Client: The target is a viral tail protein, or possibly one domain of it: MTKNNPYAQFASDTNAEKEGIWINYDLFRVLLARAGGSNAAYLKAADRKHRAMRRQGSQGVIALQRLARELLVEACIKDWQVRSEDGTFLPNTIQLPDGTIAPFNKENVEAVIFAMPNLADALNAEANNEQLYLAEELQEEAGN

The starting nanobody, numbered sequentially along its chain, is: EVQLVESGGGLVQAGGSLRLSCVASGITSSRYFMAWYRQPPGNERDWVATILNELIFYADSVKGRFTVSRDNAKNTLYLQMNSLEPEDTATYYCWDNNNDIWGQGTLVTVSS

Here is the predicted structure of the unmutated complex.
């Protein structure tokens, strides 16, 4: 169906930015909200956490790197699913660094994110990719 | 190889202005988390400002006088420094969180 909005290809899906989109990897997927944009929870958490760091006098590189991971966990990662042997994704599951399949919760997400810096960086890059959250891109991927 | 190069430093009178640039080369991903630091002569490196996506944070000593901006098309981070004071004399460095790399620095000298 043809839309009459001349700017449709630039329109963000604000619900996708706040509630997330599924980012698929081979053995798991992550429901990932945008790091910015309409995701007010991200901006509010970023402001609060950076102010707390300043009050503690710690704005060194290591502290800022930790901030990036804390924001990912608190405001971007909304759900996680591990792929079973039959190829389906198991609701609300995460595989811990020791291989254990565990419930999706903040503690378990933190354990994975802080143990796996390259994964944390990949998810941050996806969450900062505004193209993933455009309304037309999401409709085309959904096959509507 | 990812590299950062600062430029724009020099000698300026108190009350003057300078604009520093940090140009990144070899970077293929979005640059969303960067910071400016400065090292006064004989002292430790001090935090100046953070850019975290659309959020910008400033050290109290520079707030209202310094402004950070970013040009993604040029892969460049800027630091506009106004109302410069002798205490702003330092080597200024940019840092990129994604790659954990530093530039070589650019010297700013503010004379009275």
């Amino acid at each position: 169906m043809t839309k009459n909005n001349p700017y449709a290809q630039f329109a963000s899906d604000t619900n996708a930015e706040k509630e997330g989109i599924w980012i698929n990897y081979d053995l798991f997927r992550v429901l990932l909200a945008r790091a910015g944009g309409s995701n007010a929870a991200y901006l509010k958490a970023a402001d609060r956490k950076h102010r707390a760091m300043r009050r503690q006098g710690s704005q060194g590189v290591i502290a800022l790197q930790r901030l990036a991971r804390e924001l990912l966990v608190e405001a971007c990662i909304k759900d996680w699913q591990v792929r079973s042997e039959d190829g389906t994704f198991l609701p609300n599951t995460i595989q811990l660094p020791d291989g254990t399949i565990a419930p999706f919760n903040k503690e378990n997400v933190e354990a994975v994110i802080f143990a796996m810096p390259n994964l944390a960086d990949a998810l941050n890059a996806e969450a900062n990719n505004e193209q993933l959250y455009l309304a037309e891109e999401l409709q085309e991927e959904a096959g509507n | 190889e990812v590299q950062l190069v600062e430029s724009g430093g020099g000698l300026v009178q108190a009350g003057g202005s300078l604009r520093l640039s940090c140009v990144a080369s070899g970077i293929t991903s979005s640059r969303y988390f960067m910071a400016w630091y400065r090292q006064p002569p004989g002292n430790e490196r001090d935090w100046v400002a953070t850019i975290l996506n659309e959020l910008i944070f400033y050290a109290d000593s520079v707030k209202g006088r310094f402004t950070v901006s970013r040009d993604n098309a040029k892969n460049t981070l800027y630091l506009q420094m106004n109302s410069l004071e002798p205490e702003d004399t330092a080597t200024y460095y940019c840092w990129d969180n994604n790659n954990d790399i530093w530039g070589q620095g650019t010297l700013v000298t503010v004379s009275s």

Consultant: Every structure and outcome here reflects a computer prediction of the interface, and none is a laboratory measurement.

Client: The first round swaps the binder's Leu55 to Arg. This CDR2 leucine rests against the target's Leu43 and Ala46. What happens?

Consultant: It is expected to hurt badly, so the starting design remains our template, the best design so far. The variant cannot be placed reliably on the target. A charged side chain probably suits this nonpolar patch of helix poorly.

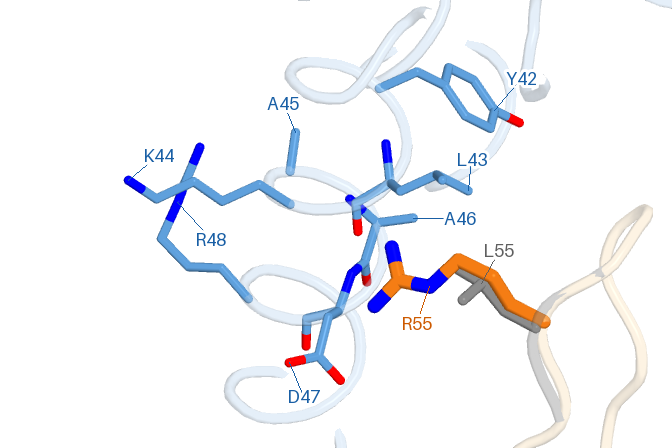
Binder Leu55 to Arg is overlaid on the earlier pose near target Leu43, Ala46 and Asp47, with the old side chain gray, the new one orange and the target's residues blue. Throughout, dashed lines are the polar contacts of just the one model drawn; some don't hold up in repeat predictions, and the text doesn't count them.

Client: What about Phe57 to Leu, also in CDR2? The ring lies against the target's Asp47 and His50.

Consultant: That should hurt a great deal, and the template keeps Phe57. No dependable arrangement emerges, so there are no new contacts to read. Leucine is still hydrophobic, which suggests that the site needs the ring's size or flat face.

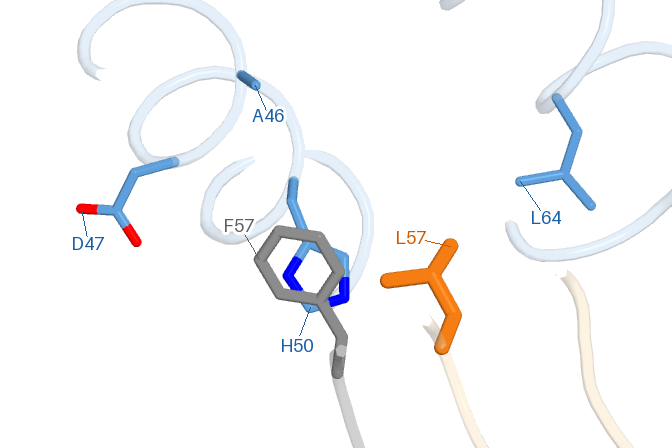
Binder Phe57 to Leu is shown with target Ala46, Asp47, His50 and Leu64.

Client: Next come Phe33 to Tyr in CDR1 and Trp95 to Gly in CDR3. Phe33 touches the target's Leu64 and Ala68, while Trp95 covers its Val61, Leu64 and Gln65.

Consultant: Together they are expected to hurt, and neither is kept. Tyr33 meets the target's Gln65 and Ala68 and hydrogen bonds to its Asp121, but Gly95 has no lasting contact. The binder's Tyr37 also loses touch with target Val61. Lost hydrophobic coverage may outweigh the added polar contacts, though the two swaps' effects cannot be separated.

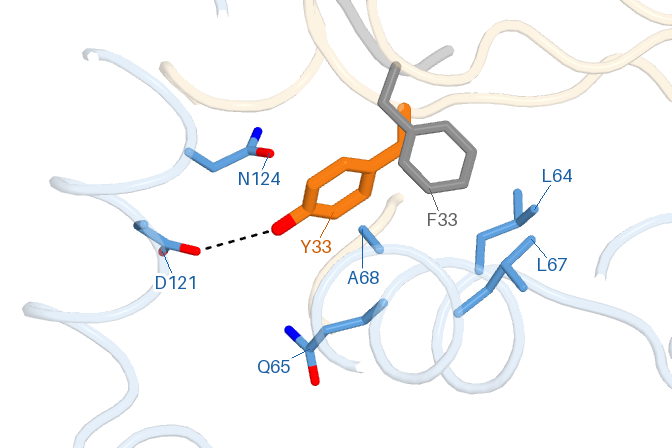
Binder Phe33 to Tyr is shown with target Leu64, Gln65, Ala68 and Asp121.

Client: And Leu52 to Ile? This CDR2 leucine only grazes the target's Tyr42, Ala46, Leu67 and Leu71.

Consultant: This one is expected to help, and Ile52 enters the template. It settles against the target's Tyr42 and Ala46, perhaps because branching nearer the backbone fits that space better. Elsewhere, the binder's Ser30 and Tyr32 gain hydrogen bonds to target Glu130, and its Phe33 reaches target Leu67, although its Asn53 gives up a bond to target Tyr42.

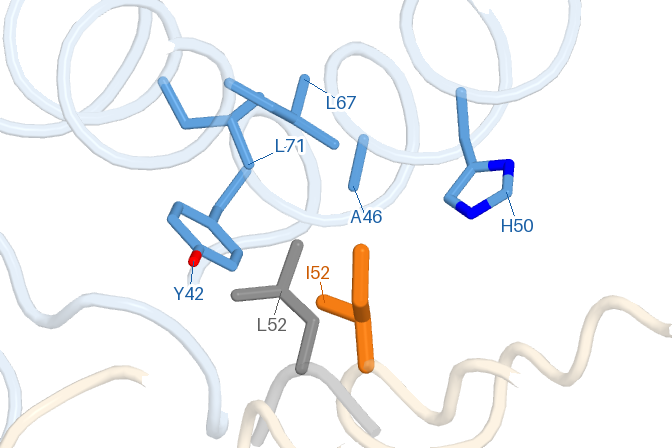
Binder Leu52 to Ile is shown among target Tyr42, Ala46, Leu67 and Leu71.

Client: Now take Ser30 to Thr with Phe33 to Ala, both in CDR1. Ser30 hydrogen bonds to the target's Glu130, and Phe33 sits on its Leu64, Leu67 and Ala68.

Consultant: Expect the pair to hurt severely, leaving the template as it is. The prediction finds no trustworthy placement. Stripping the ring from a hydrophobic patch seems a likely cause, but threonine's extra methyl group could contribute too.

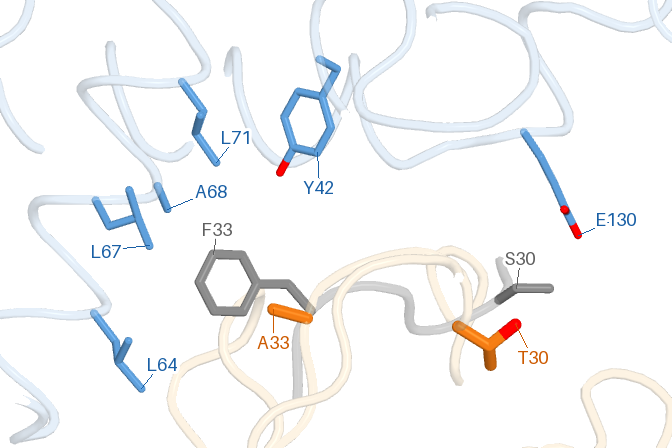
Binder Ser30 to Thr and Phe33 to Ala are overlaid on the earlier pose beside target Leu64, Leu67, Ala68 and Glu130.

Client: How about Leu55 to Tyr with Phe57 to Ala? In this template, Leu55 touches the target's Leu43, Ala46 and Asp47, and Phe57 its Asp47 and His50.

Consultant: The combination is expected to hurt greatly and is dropped. Tyr55 keeps the leucine's partners and adds a hydrogen bond to target His50, which Ala57 hardly reaches. The CDR1 bonds to target Glu130 disappear, as does the contact between binder Ile52 and target Ala46. A ring at 55 apparently cannot replace the one at 57, and it may carry a cost of its own.

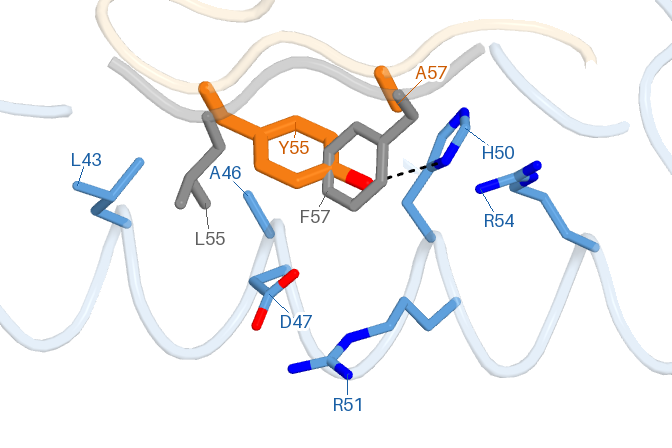
Binder Leu55 to Tyr and Phe57 to Ala are shown with target Leu43, Ala46, Asp47 and His50.

Client: What does Ser29 to Arg do? This CDR1 serine just brushes the target's Asn128 and Asn129.

Consultant: It should help, so the template now carries Arg29 alongside Ile52. The arginine makes only glancing contact with target Ala125 and shows no salt bridge. The contacts do not explain the gain.

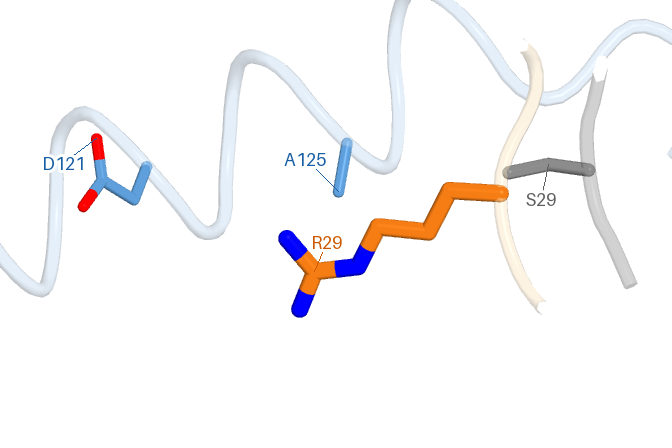
Binder Ser29 to Arg is shown near target Asp121 and Ala125, with the old binder overlaid on the new pose.

Client: Then there is Tyr58 to Ser in CDR2. The tyrosine hydrogen bonds through its backbone to the target's Arg54.

Consultant: No real difference is expected, and the template retains Tyr58. Ser58 makes the same bond. Since that bond uses the binder's main chain, the ring probably contributes little.

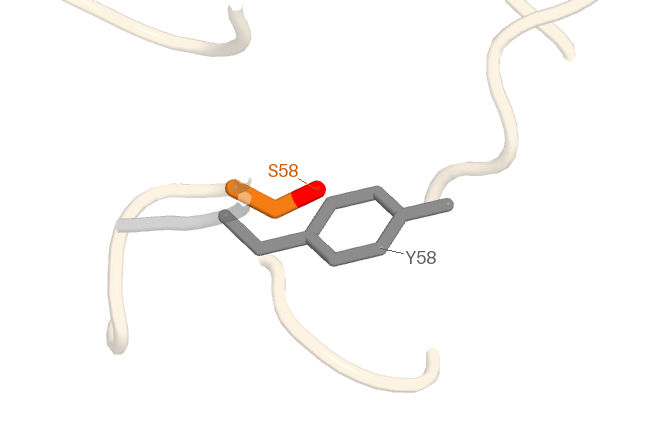
Binder Tyr58 to Ser is shown with no target residue near enough to draw.

Client: In CDR3, Asn97 hydrogen bonds to the backbone of the target's Leu64. How does Asn97 to His fare?

Consultant: It is expected to hurt a lot, so Asn97 stays. His97 leans on the target's Gln65 and Ala68, and the binder's Tyr37 gains contact with target Leu64, but the backbone bond is gone. The bulkier ring probably cannot reproduce the small amide's bonding geometry.

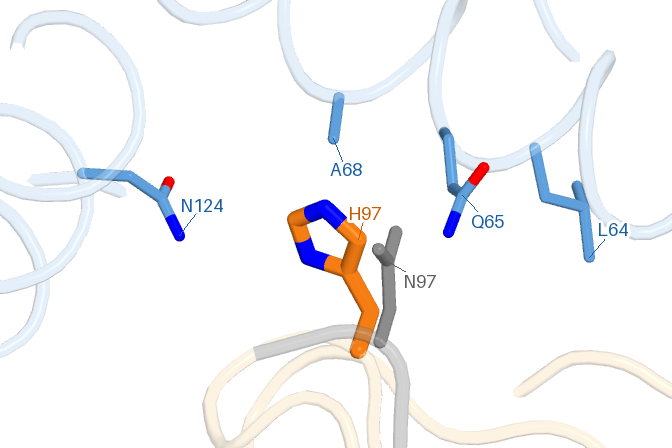
Binder Asn97 to His is shown with target Leu64, Gln65, Ala68 and Asn124.

Client: And Asn97 to Lys, starting from that same bond to the target's Leu64?

Consultant: Lysine should hurt too, though less than histidine, and it is not kept. Lys97 touches the target's Gln65 and forms a salt bridge with its Asp121, but lacks the backbone bond. The binder also shifts: its Tyr32 trades target Glu130 for Asp121 and Asn124, its Phe33 leaves target Leu67, and its Tyr37 loses a bond to the backbone of target Gln59. The new charge pair seems not to repay those losses.

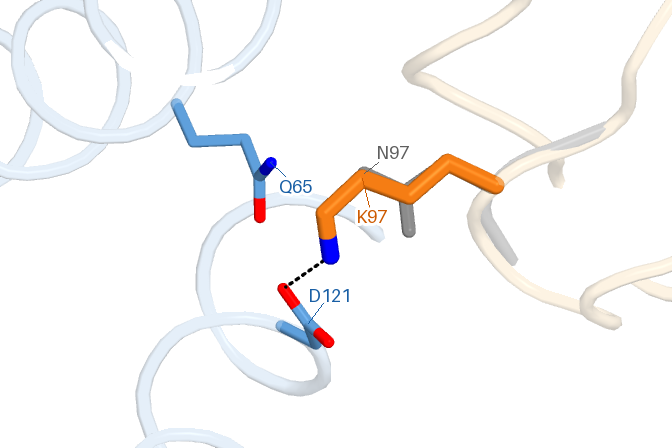
Binder Asn97 to Lys is shown with target Gln65 and Asp121, with the old binder overlaid on the new pose.

Client: This round brings Leu55 to Arg into the template with Ile52 and Arg29. The leucine lies against the target's Leu43, Ala46 and Asp47.

Consultant: Again it is expected to hurt badly, and Leu55 remains. The variant has no reliable position on the target. Arginine could in principle pair with target Asp47, but covering the neighbouring nonpolar residues appears to matter more.

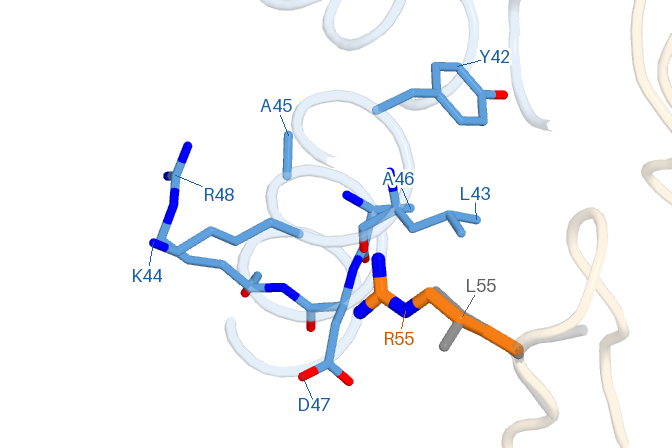
Binder Leu55 to Arg is overlaid on the earlier pose beside the target stretch from Tyr42 to Arg48.

Client: What about Tyr32 to Asn in CDR1 with Asp100 to Ser in CDR3? Tyr32 hydrogen bonds to the target's Glu130, and Asp100 to its Gln65.

Consultant: The pair is expected to help, and both swaps join the template. Asn32 hydrogen bonds to the target's Tyr42 and Asn128, while Ser100 preserves the bond to its Gln65. The binder's Tyr37 gains contact with target Gln59 and Leu64, and its Phe57 with target Arg51. In exchange, binder Asn53 loses a bond to the backbone of target Ala35, and binder Trp95 leaves target Leu64. Bridging two target helices with a compact amide may be useful, but so may removing the charge at 100, so neither swap gets sole credit.

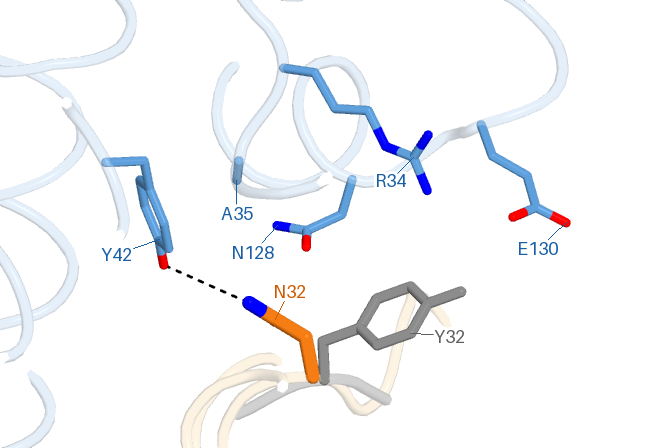
Binder Tyr32 to Asn is shown with target Ala35, Tyr42, Asn128 and Glu130.

Client: How does Tyr58 to Ala turn out? The tyrosine still has its backbone bond to the target's Arg54.

Consultant: It looks neutral, so the template is unchanged. Ala58 holds that bond, and the binder's Asn53 regains its bond to the backbone of target Ala35. As with serine, the main chain seems to do the work here.

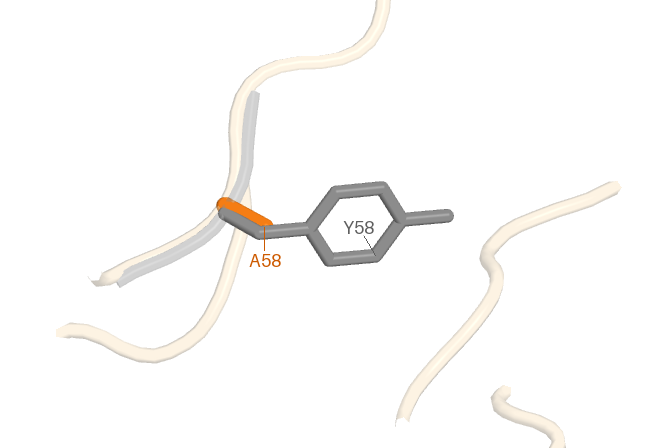
Binder Tyr58 to Ala is shown without target residues, as none lies close enough.

Client: And Phe33 to Trp by itself? The phenylalanine rests on the target's Leu64, Leu67 and Ala68.

Consultant: That is expected to hurt severely, and Phe33 stays. Trp33 keeps those partners and also reaches target Leu71. However, binder Asn32 loses its bond to target Tyr42, while binder Tyr37 loses both its packing against target Gln59 and a bond to the backbone of target Val61. The larger ring may gain its extra contact by unsettling the surrounding interface.

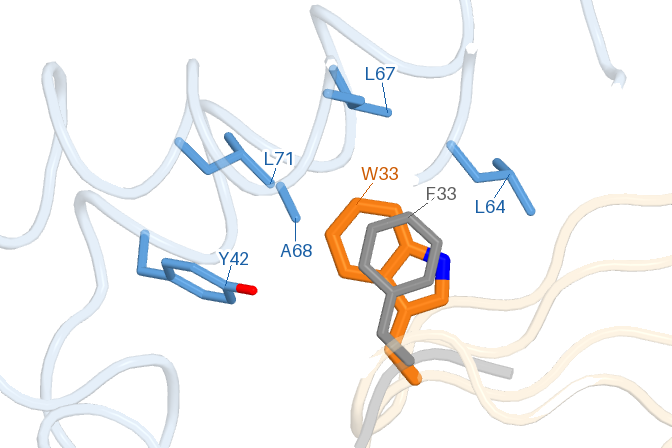
Binder Phe33 to Trp is shown among target Tyr42, Leu64, Leu67, Ala68 and Leu71.

Client: What happens with Asn32 to Phe? The asparagine hydrogen bonds to the target's Tyr42 and Asn128.

Consultant: Expect it to hurt, so the template keeps Asn32. Phe32 lies against target Asn128, but its side chain can make neither hydrogen bond. This supports the idea that the polar bridge matters.

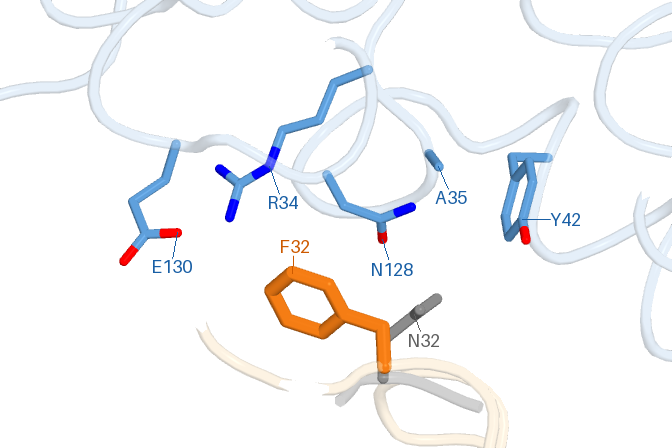
Binder Asn32 to Phe is shown with target Ala35, Tyr42, Asn128 and Glu130.

Client: Which design comes out best overall?

Consultant: The one combining Leu52 to Ile, Ser29 to Arg, Tyr32 to Asn and Asp100 to Ser. Together these swaps are expected to help greatly relative to the start, and the interface is predicted with confidence. Its sequence is: EVQLVESGGGLVQAGGSLRLSCVASGITRSRNFMAWYRQPPGNERDWVATIINELIFYADSVKGRFTVSRDNAKNTLYLQMNSLEPEDTATYYCWDNNNSIWGQGTLVTVSS

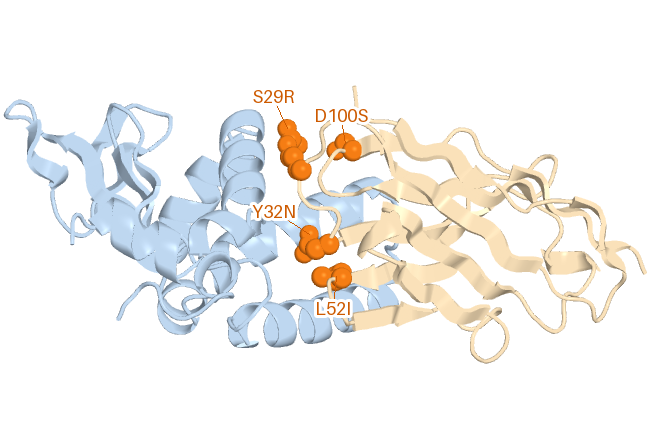
The whole final complex is shown with the target pale blue, the binder pale orange and the side chains that differ from the start as orange spheres.

Client: So what does this target want from a binder?

Consultant: The predictions favor closely fitted hydrophobic side chains against its helices. In CDR2, that means Ile52 against target Ala46, Leu55 over target Leu43 and Ala46, and an aromatic Phe57 beside target Asp47, His50 and Arg51. In CDR1, a phenylalanine at 33 suits the target's Leu64, Leu67 and Ala68. The binder's Tyr37, Trp95 and Trp102 gather around target Val61, and its Trp47 lies on target His50 and Arg54, though none of these is changed alone.

They also favor compact polar residues: binder Asn32 bridging target Tyr42 and Asn128, and binder Asn97 bonding to the target backbone at Leu64 and Gln65. The binder's Arg29 and Ser100 are worth keeping, although the first's benefit is unexplained and the second's is never isolated. Its position 58 tolerates small side chains.

On the binder, the predictions argue against arginine at 55, losing the ring at 57, tryptophan at 33, phenylalanine at 32, and histidine or lysine at 97. Shrinking Phe33 or Trp95 also looks risky, though that evidence comes only from paired swaps.